Shaping a nanobody against a CdiI immunity protein

The surface this nanobody covers is a largely hydrophobic helical face, bordered by an acidic loop, on a CdiI immunity protein domain-containing protein from Alcaligenaceae. All structures and outcomes here are computed rather than measured, so real binding may differ.

Target: MTTSYEDFVSALEYLVAIEPDPKAYDDDMDEYDRIMAPFEADIDKAHATIRAFGQQIAPQGLEHMQDVLQQLLAQQTDQKSVSIMRSKINWHWDGCGEWLG

Starting nanobody: QVQLQESGGGLVQAGGSLRLSCAASGRTDDLGIEGWFRQAPGKEREFVAAILVRLGNEKYVDSVKGRFTISRDNSKNTVYLEMNSLKPEDTAVYYCGAVTSRYHDDDGGSGTVYWGQGTQVTVSS

Predicted structure:
């Protein structure tokens, strides 16, 4: 199955909208998990989509992966979204081709 | 902090309709997810419906699909639950719940859960 660029972008947008900052934590984690449970499958799919897209484009080389990242980031107007998306991409593309974060 | 206030509950006959409202106030820019939960006597609080504040994606428990609709008015920071074809088993206290996202990480922290006081919905046969 092929992952489109639009699927990749939508997955990142979904994660920006739903996931907490990894630095943040809350004493209410059990209650948070209860509220998040209905979204677990969609969250898992978004993570898998980002990873799959990286694996799909990695054979075209590091410069291409960097060009895709630059294309994505040029479309964003919000620096917090950019920061989150970079973090998710670095996490999931680690080990794809020559990607080193 | 975020404060949530429900309204619109009441007594309705089976087959009837109600619209619940949940008005959010305070630091509402941080809201990521808003939703409705319900608790019937002697039962645990259960999920009913939720919406992603920024993207508008909706989730429903299977038992209410096709009967309930969640929506949000971003200009009023208010989420609604349109309940149609109500059944006696929908009788419960309905709570509005909300979770903040990291996108607007201020005091009160990402992942903080907020609840309203609840509104009673009673569906008579």
């Amino acid at each position: 199955m092929t992952t489109s660029y639009e699927d990749f972008v939508s997955a990142l947008e979904y994660l920006v909208a739903i996931e907490p900052d990894p630095k943040a934590y809350d004493d209410d984690m059990d209650e948070y998990d209860r509220i998040m449970a209905p979204f677990e499958a969609d969250i898992d799919k978004a993570h898998a989509t980002i990873r799959a897209f990286g694996q799909q484009i990695a054979p075209q080389g590091l410069e291409h992966m960097q060009d895709v990242l630059q294309q994505l980031l040029a479309q964003q107007t919000d620096q917090k979204s950019v920061s989150i998306m970079r973090s998710k991409i670095n996490w999931h593309w680690d080990g794809c081709g020559e990607w080193l974060g | 902090q975020v404060q949530l206030q429900e309204s619109g509950g009441g007594l309705v006959q089976a087959g009837g309709s109600l619209r619940l409202s949940c008005a959010a106030s305070g630091r509402t820019d941080d809201l990521g997810i808003e939703g409705w939960f319900r608790q019937a006597p002697g039962k645990e609080r259960e999920f009913v419906a939720a919406i992603l504040v920024r993207l508008g994606n909706e989730k429903y428990v299977d038992s209410v699909k096709g009967r309930f609709t969640i929506s949000r008015d971003n200009s009023k920071n208010t989420v609604y639950l349109e309940m149609n074809s109500l059944k006696p088993e929908d009788t419960a206290v309905y709570y509005c719940g909300a979770v903040t996202s990291r996108y607007h990480d201020d005091d009160g922290g990402s992942g903080t859960v907020y609840w309203g006081q609840g509104t009673q919905v009673t569906v008579s046969s």

Numbering runs sequentially along each chain, without an antibody scheme. At the start, binder I33, F37, A50, L52 and V99 cover the patch around target I18, I35 and F39. Each variant alters the binder and is compared with the baseline, the best design so far. Only improvements are carried forward.

Q: Does L52→G in CDR2 undermine what the starting design does well?

A: Yes, predicted binding is far worse. The leucine rests against target Y14, I18 and F39, and without it no reliable complex emerges. Glycine probably leaves a hole in this hydrophobic patch.

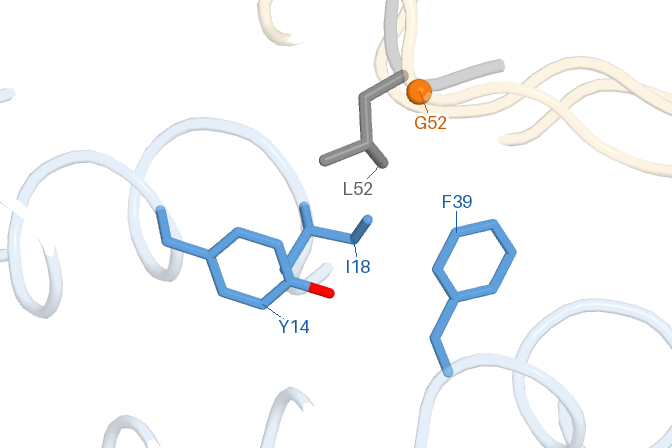
L52→G beside target Y14, I18 and F39, with the old side chain gray, the new orange and target residues blue. Each close-up shows one of several predicted models, with close polar atoms joined by dashes; some don't hold up in repeat predictions, and the text doesn't count them.

Q: How would you characterise R54→L in CDR2 with R102→H in CDR3?

A: Neutral: predicted binding is about the same. L54 settles against target A17, while H102 keeps target I84 and trades P20 and D21 for V16. Binder Y103 loses its hydrogen bond to target D78, so gains and losses may cancel.

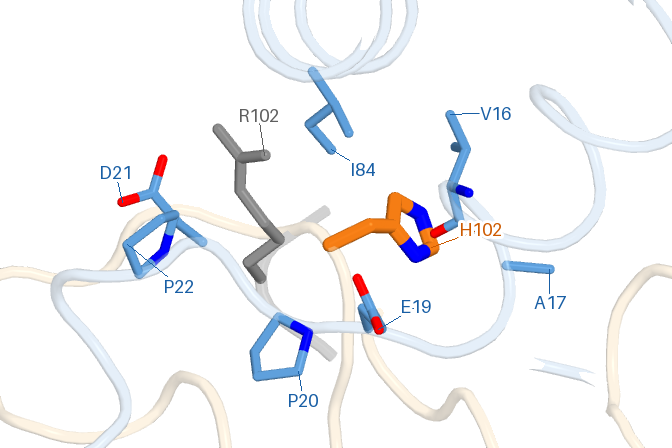
R102→H with target V16, P20, D21 and I84.

Q: What is the predicted effect of H104→D, G108→K and T112→K in CDR3?

A: Neutral. D104 gains a salt bridge to target K80, perhaps offset by the lost hydrogen bond from T112 to target D26. K108 only grazes target K23.

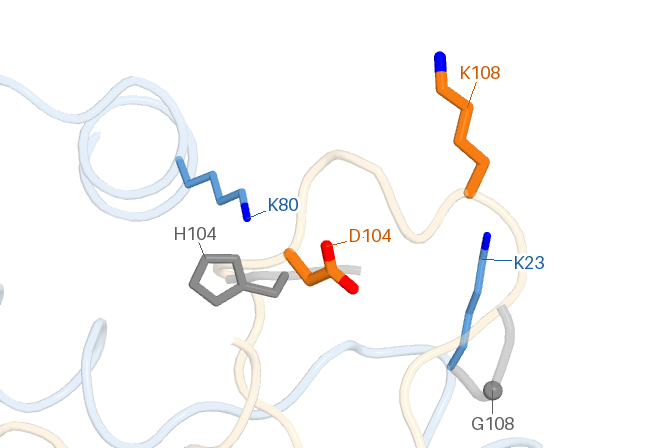
H104→D and G108→K with target K23 and K80.

Q: Is L52→F with V113→P in CDR3 harmful or helpful?

A: Harmful to the predicted complex, which has no dependable arrangement. V113 normally lies against target E31, Y32 and I35. Proline may distort the backbone there, or phenylalanine may crowd the leucine's site.

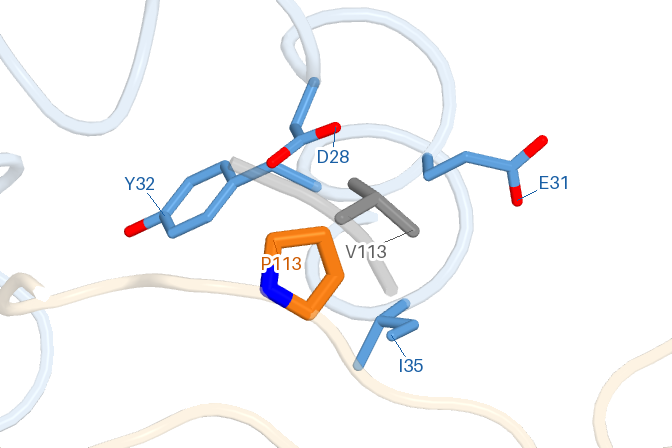
V113→P with target E31, Y32 and I35.

Q: Should R102→Y with G111→K in CDR3 be considered a downgrade?

A: No, a predicted upgrade, and both join the baseline. Y102 keeps target I84 and exchanges P20 and D21 for E19 and K80, where a neutral ring may suit better than another positive charge. K111 brushes target D28, and binder T112 gains target A24. Neither substitution can take sole credit.

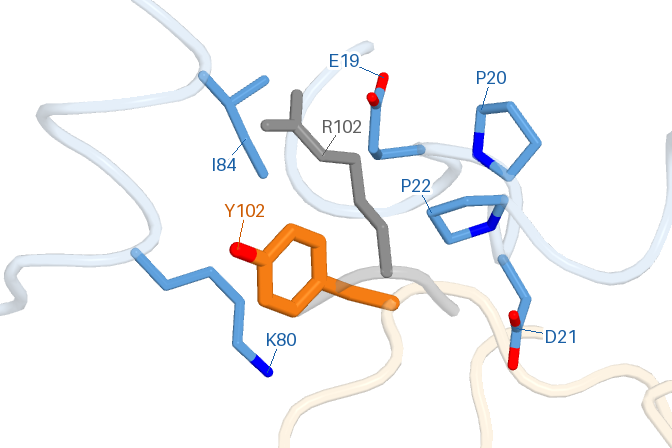
R102→Y with target E19, K80 and I84.

Q: Do Y102→A and G109→Q in CDR3 undermine the baseline?

A: No, predicted binding keeps pace. A102 loses target K80 and I84 but stays against E19, with a hydrogen bond between their backbones. Q109 finds no lasting partner. The tyrosine ring appears dispensable here.

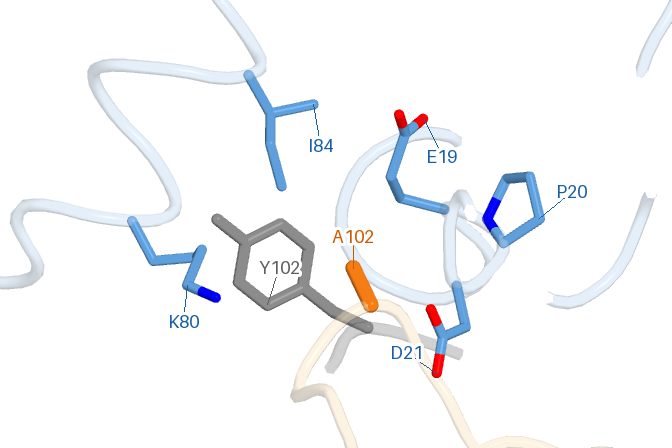
Y102→A with target E19, K80 and I84.

Q: How would you characterise V99→Q, Y102→K and Y103→F in CDR3?

A: Very unfavourable: predicted binding suffers greatly, and the nanobody cannot be placed reliably. Glutamine puts a polar group where valine meets target Y32 and I35, and lysine may repel target K80. Y103 has no steady contact to lose, though any of the three could contribute.

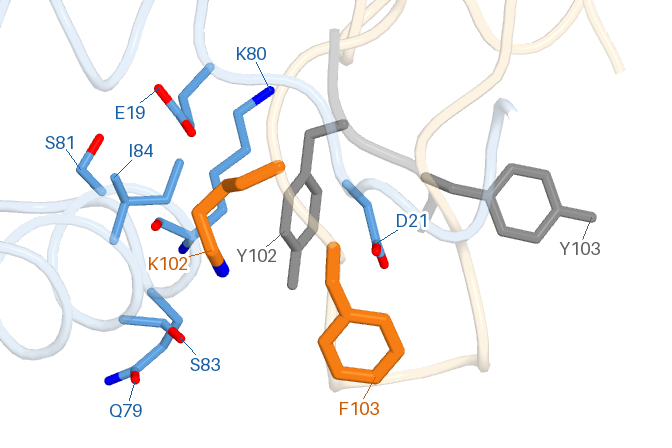
Y102→K and Y103→F with target E19, K80 and I84.

Q: What is the predicted effect of G108→N, G109→P and T112→K?

A: Positive, and all three enter the baseline. P109 meets target Y25, while K112 keeps target A24 and trades D21 and K23 for Y32. Binder S110 and K112 both form backbone hydrogen bonds with target Y25, and binder H104 and K111 gain target K80 and D27 respectively. N108 has no steady partner. Replacing flexible glycines may organise the loop, which could explain why the earlier variant containing T112→K brings no gain.

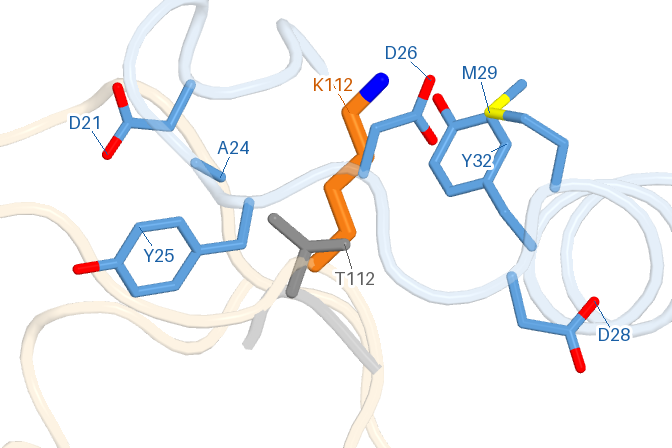
T112→K with target A24, Y25 and Y32.

Q: Is L52→F alone harmful or helpful?

A: Very harmful in the prediction, with no credible complex. Since glycine also fares badly, the space among target Y14, I18 and F39 seems to require leucine's size and shape as well as hydrophobicity.

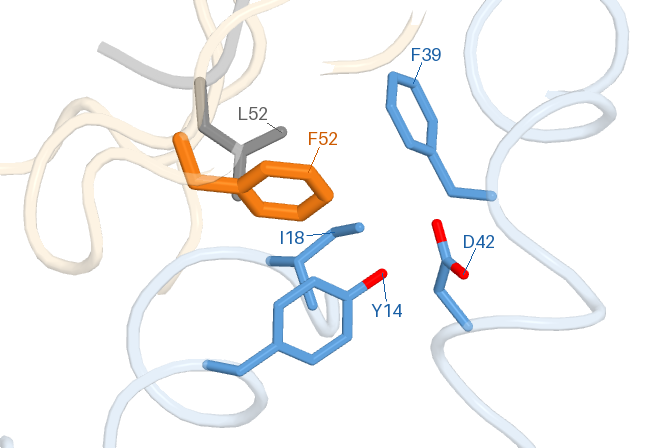
L52→F with target Y14, I18 and F39.

Q: Is the CDR3 variant with D106→E, P109→H and K112→S a downgrade?

A: Yes, a predicted downgrade. H109 contacts target K23 instead of Y25, and S112 retains target A24 but loses Y32 and the backbone bond to Y25. E106 makes no lasting contact, and binder H104 and K111 lose their recent gains. The loop's hold appears to loosen.

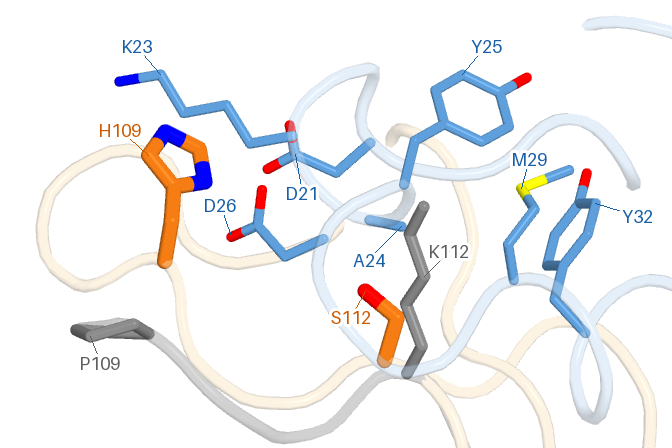
K112→S and P109→H with target K23, A24, Y25 and Y32.

Q: Do S101→D and Y103→H in CDR3 undermine the baseline?

A: Yes, severely, and no trustworthy complex is predicted. Both original residues only skim the target, so lost contacts explain little. Aspartate may be repelled by nearby target E19 and D21, but the histidine cannot be ruled out.

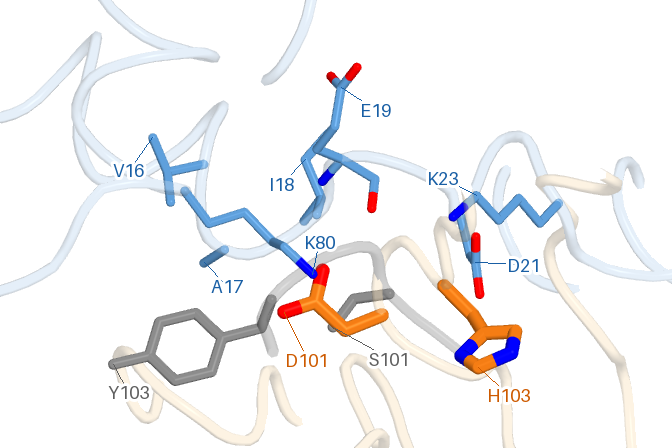
S101→D and Y103→H, laid onto the baseline's pose, with target E19, D21 and K80.

Q: How would you characterise L52→F and L55→Y in CDR2 with D105→N in CDR3?

A: Very unfavourable: predicted binding drops sharply, leaving the placement uncertain. L52→F does comparable damage alone, so little can be learned about enlarging L55, which lies against target Y14 and A17, or neutralising D105 near target K80.

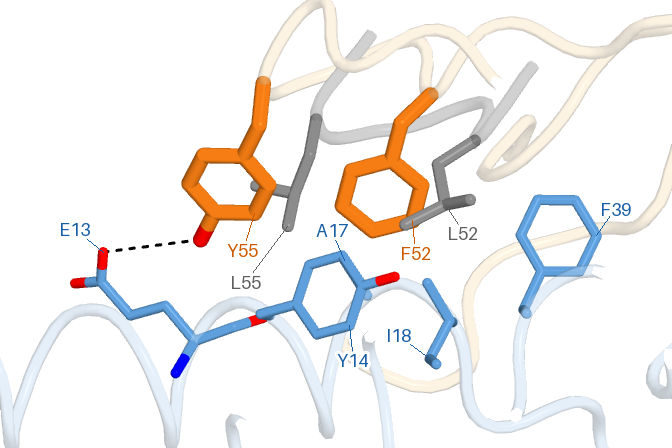
L52→F and L55→Y with target Y14, A17, I18 and F39.

Q: What is the predicted effect of S110→T and K112→E?

A: Negative. Both positions lose their backbone bonds to target Y25, E112 leaves target A24 and Y32, and binder Y102 loses target K80 and I84. Glutamate near target D28 may be repelled, while branched threonine could alter the loop's shape.

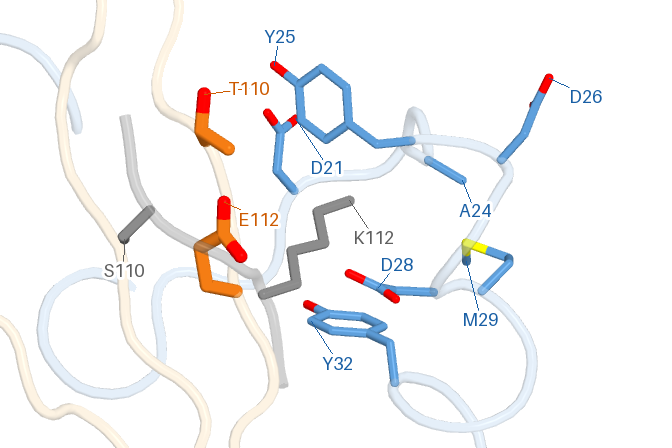
S110→T and K112→E with target Y25, D28 and Y32.

Q: Is S110→R harmful or helpful?

A: Neither; the prediction is roughly neutral. Arginine preserves the backbone bond to target Y25, suggesting that the main chain matters most here. Binder V113 gains target D26, while binder H104 and K111 let go of target K80 and D27.

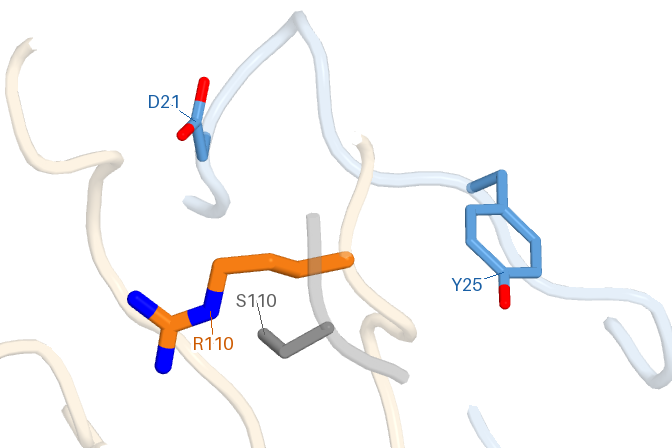
S110→R with target D21 and Y25.

Q: Should V99→E with S110→Y be considered a downgrade?

A: Yes, a large predicted downgrade, with no settled binding position. Burying a charge against target Y32 and I35 is the likelier cause, since position 110 accepts bulky arginine, although tyrosine is not tested alone.

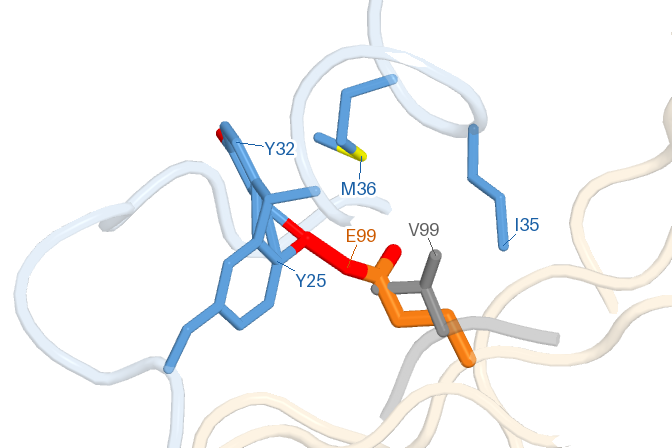
V99→E with target Y25, Y32, I35 and M36.

Q: Does G32→V in CDR1 undermine the baseline?

A: No, it improves predicted binding and is kept. Glycine only grazes target A17, whereas valine rests on target I18, plausibly extending the hydrophobic interface. The nanobody also shifts: its L52 trades target F39 for A17, and its Y102 gains target K23 while losing K80 and a backbone bond to E19.

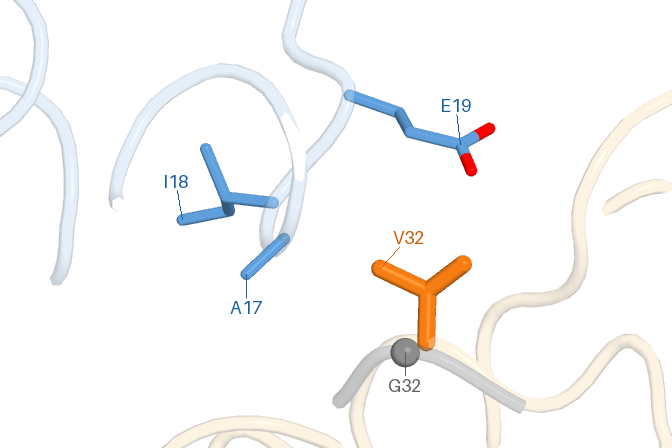
G32→V with target A17, I18 and E19.

Q: How would you characterise K111→R?

A: Very unfavourable: predicted binding is far worse despite the conserved charge. Lysine lightly touches target D26 and D28, arginine only D26, and binder L52 returns from target A17 to F39. These small changes do not explain so large a loss.

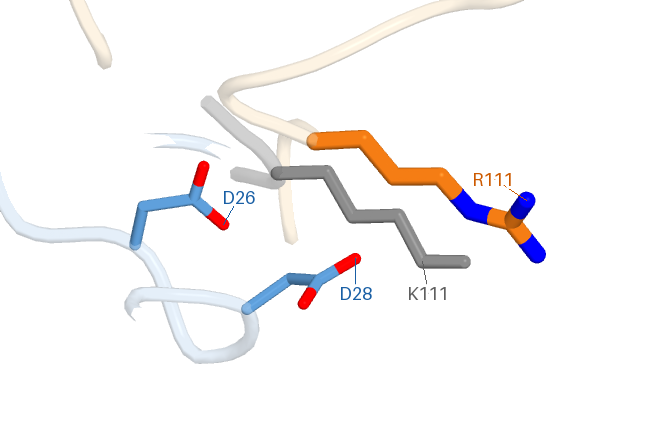
K111→R with target D26 and D28.

Q: What is the predicted effect of L55→P and N57→D in CDR2 with V113→A?

A: Negative. P55 gives up target Y14 and A17, and binder R54 also loses A17. A113 keeps target E31 and forms a backbone bond to D28 but loses Y32, while position 57 remains peripheral. Reduced hydrophobic coverage may outweigh the contacts gained elsewhere with target R34, M36 and F39.

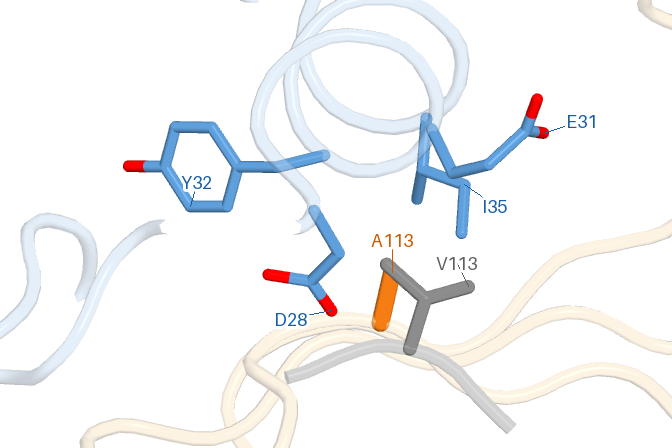
V113→A with target D28, E31, Y32 and I35.

Q: Is A98→W, at the base of CDR3, harmful or helpful?

A: Helpful to the predicted complex, and it is kept. Like alanine, tryptophan scarcely reaches target I35, so it may act indirectly by supporting the loop. Binder Y103 gains a hydrogen bond to target E19, binder P109 meets that same residue, and binder N108 replaces Y102 against target K23.

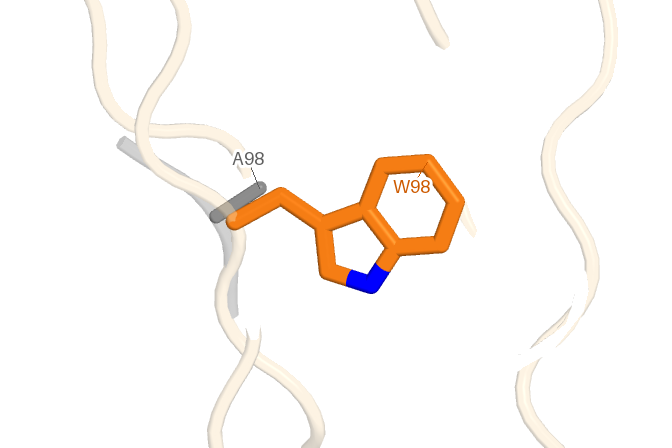
A98→W, with no target residue close enough to be drawn.

This last variant is the best overall, with far better predicted binding than the start and a confidently modelled interface. It carries G32→V, A98→W, R102→Y, G108→N, G109→P, G111→K and T112→K.

Final nanobody: QVQLQESGGGLVQAGGSLRLSCAASGRTDDLVIEGWFRQAPGKEREFVAAILVRLGNEKYVDSVKGRFTISRDNSKNTVYLEMNSLKPEDTAVYYCGWVTSYYHDDDNPSKKVYWGQGTQVTVSS

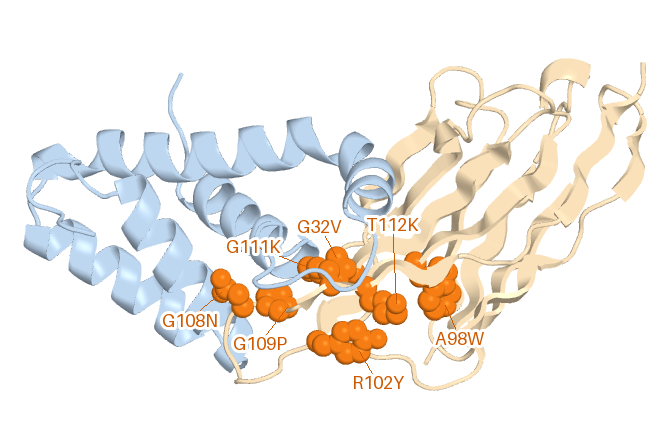
The whole final complex, with the target pale blue, the binder pale orange and side chains that differ from the start as orange spheres.

On the target's helical face, the predictions favour closely fitted hydrophobic side chains: binder V32 and I33 at target I18, binder L52 and L55 at target Y14 and A17, and binder V99 and V113 at target Y32. Binder F37, F47 and A50 extend this coverage, while binder K59 forms a salt bridge with target D42 and binder W115 hydrogen-bonds to target E31.

Along the acidic loop, they favour a CDR3 that pairs backbone to backbone with the target, possibly shaped by W98 and P109, and presents lysines. In the final model, binder K111 and K112 form salt bridges with target E19 and D27 respectively, and binder D107 pairs with target K23. Binder positions 102 and 110 allow some variety. The clearest things to avoid are glycine or phenylalanine at 52 and arginine at 111. Combined substitutions also argue, less directly, against polar residues at 99, acidic ones at 101 or 112, and proline at 55 or 113.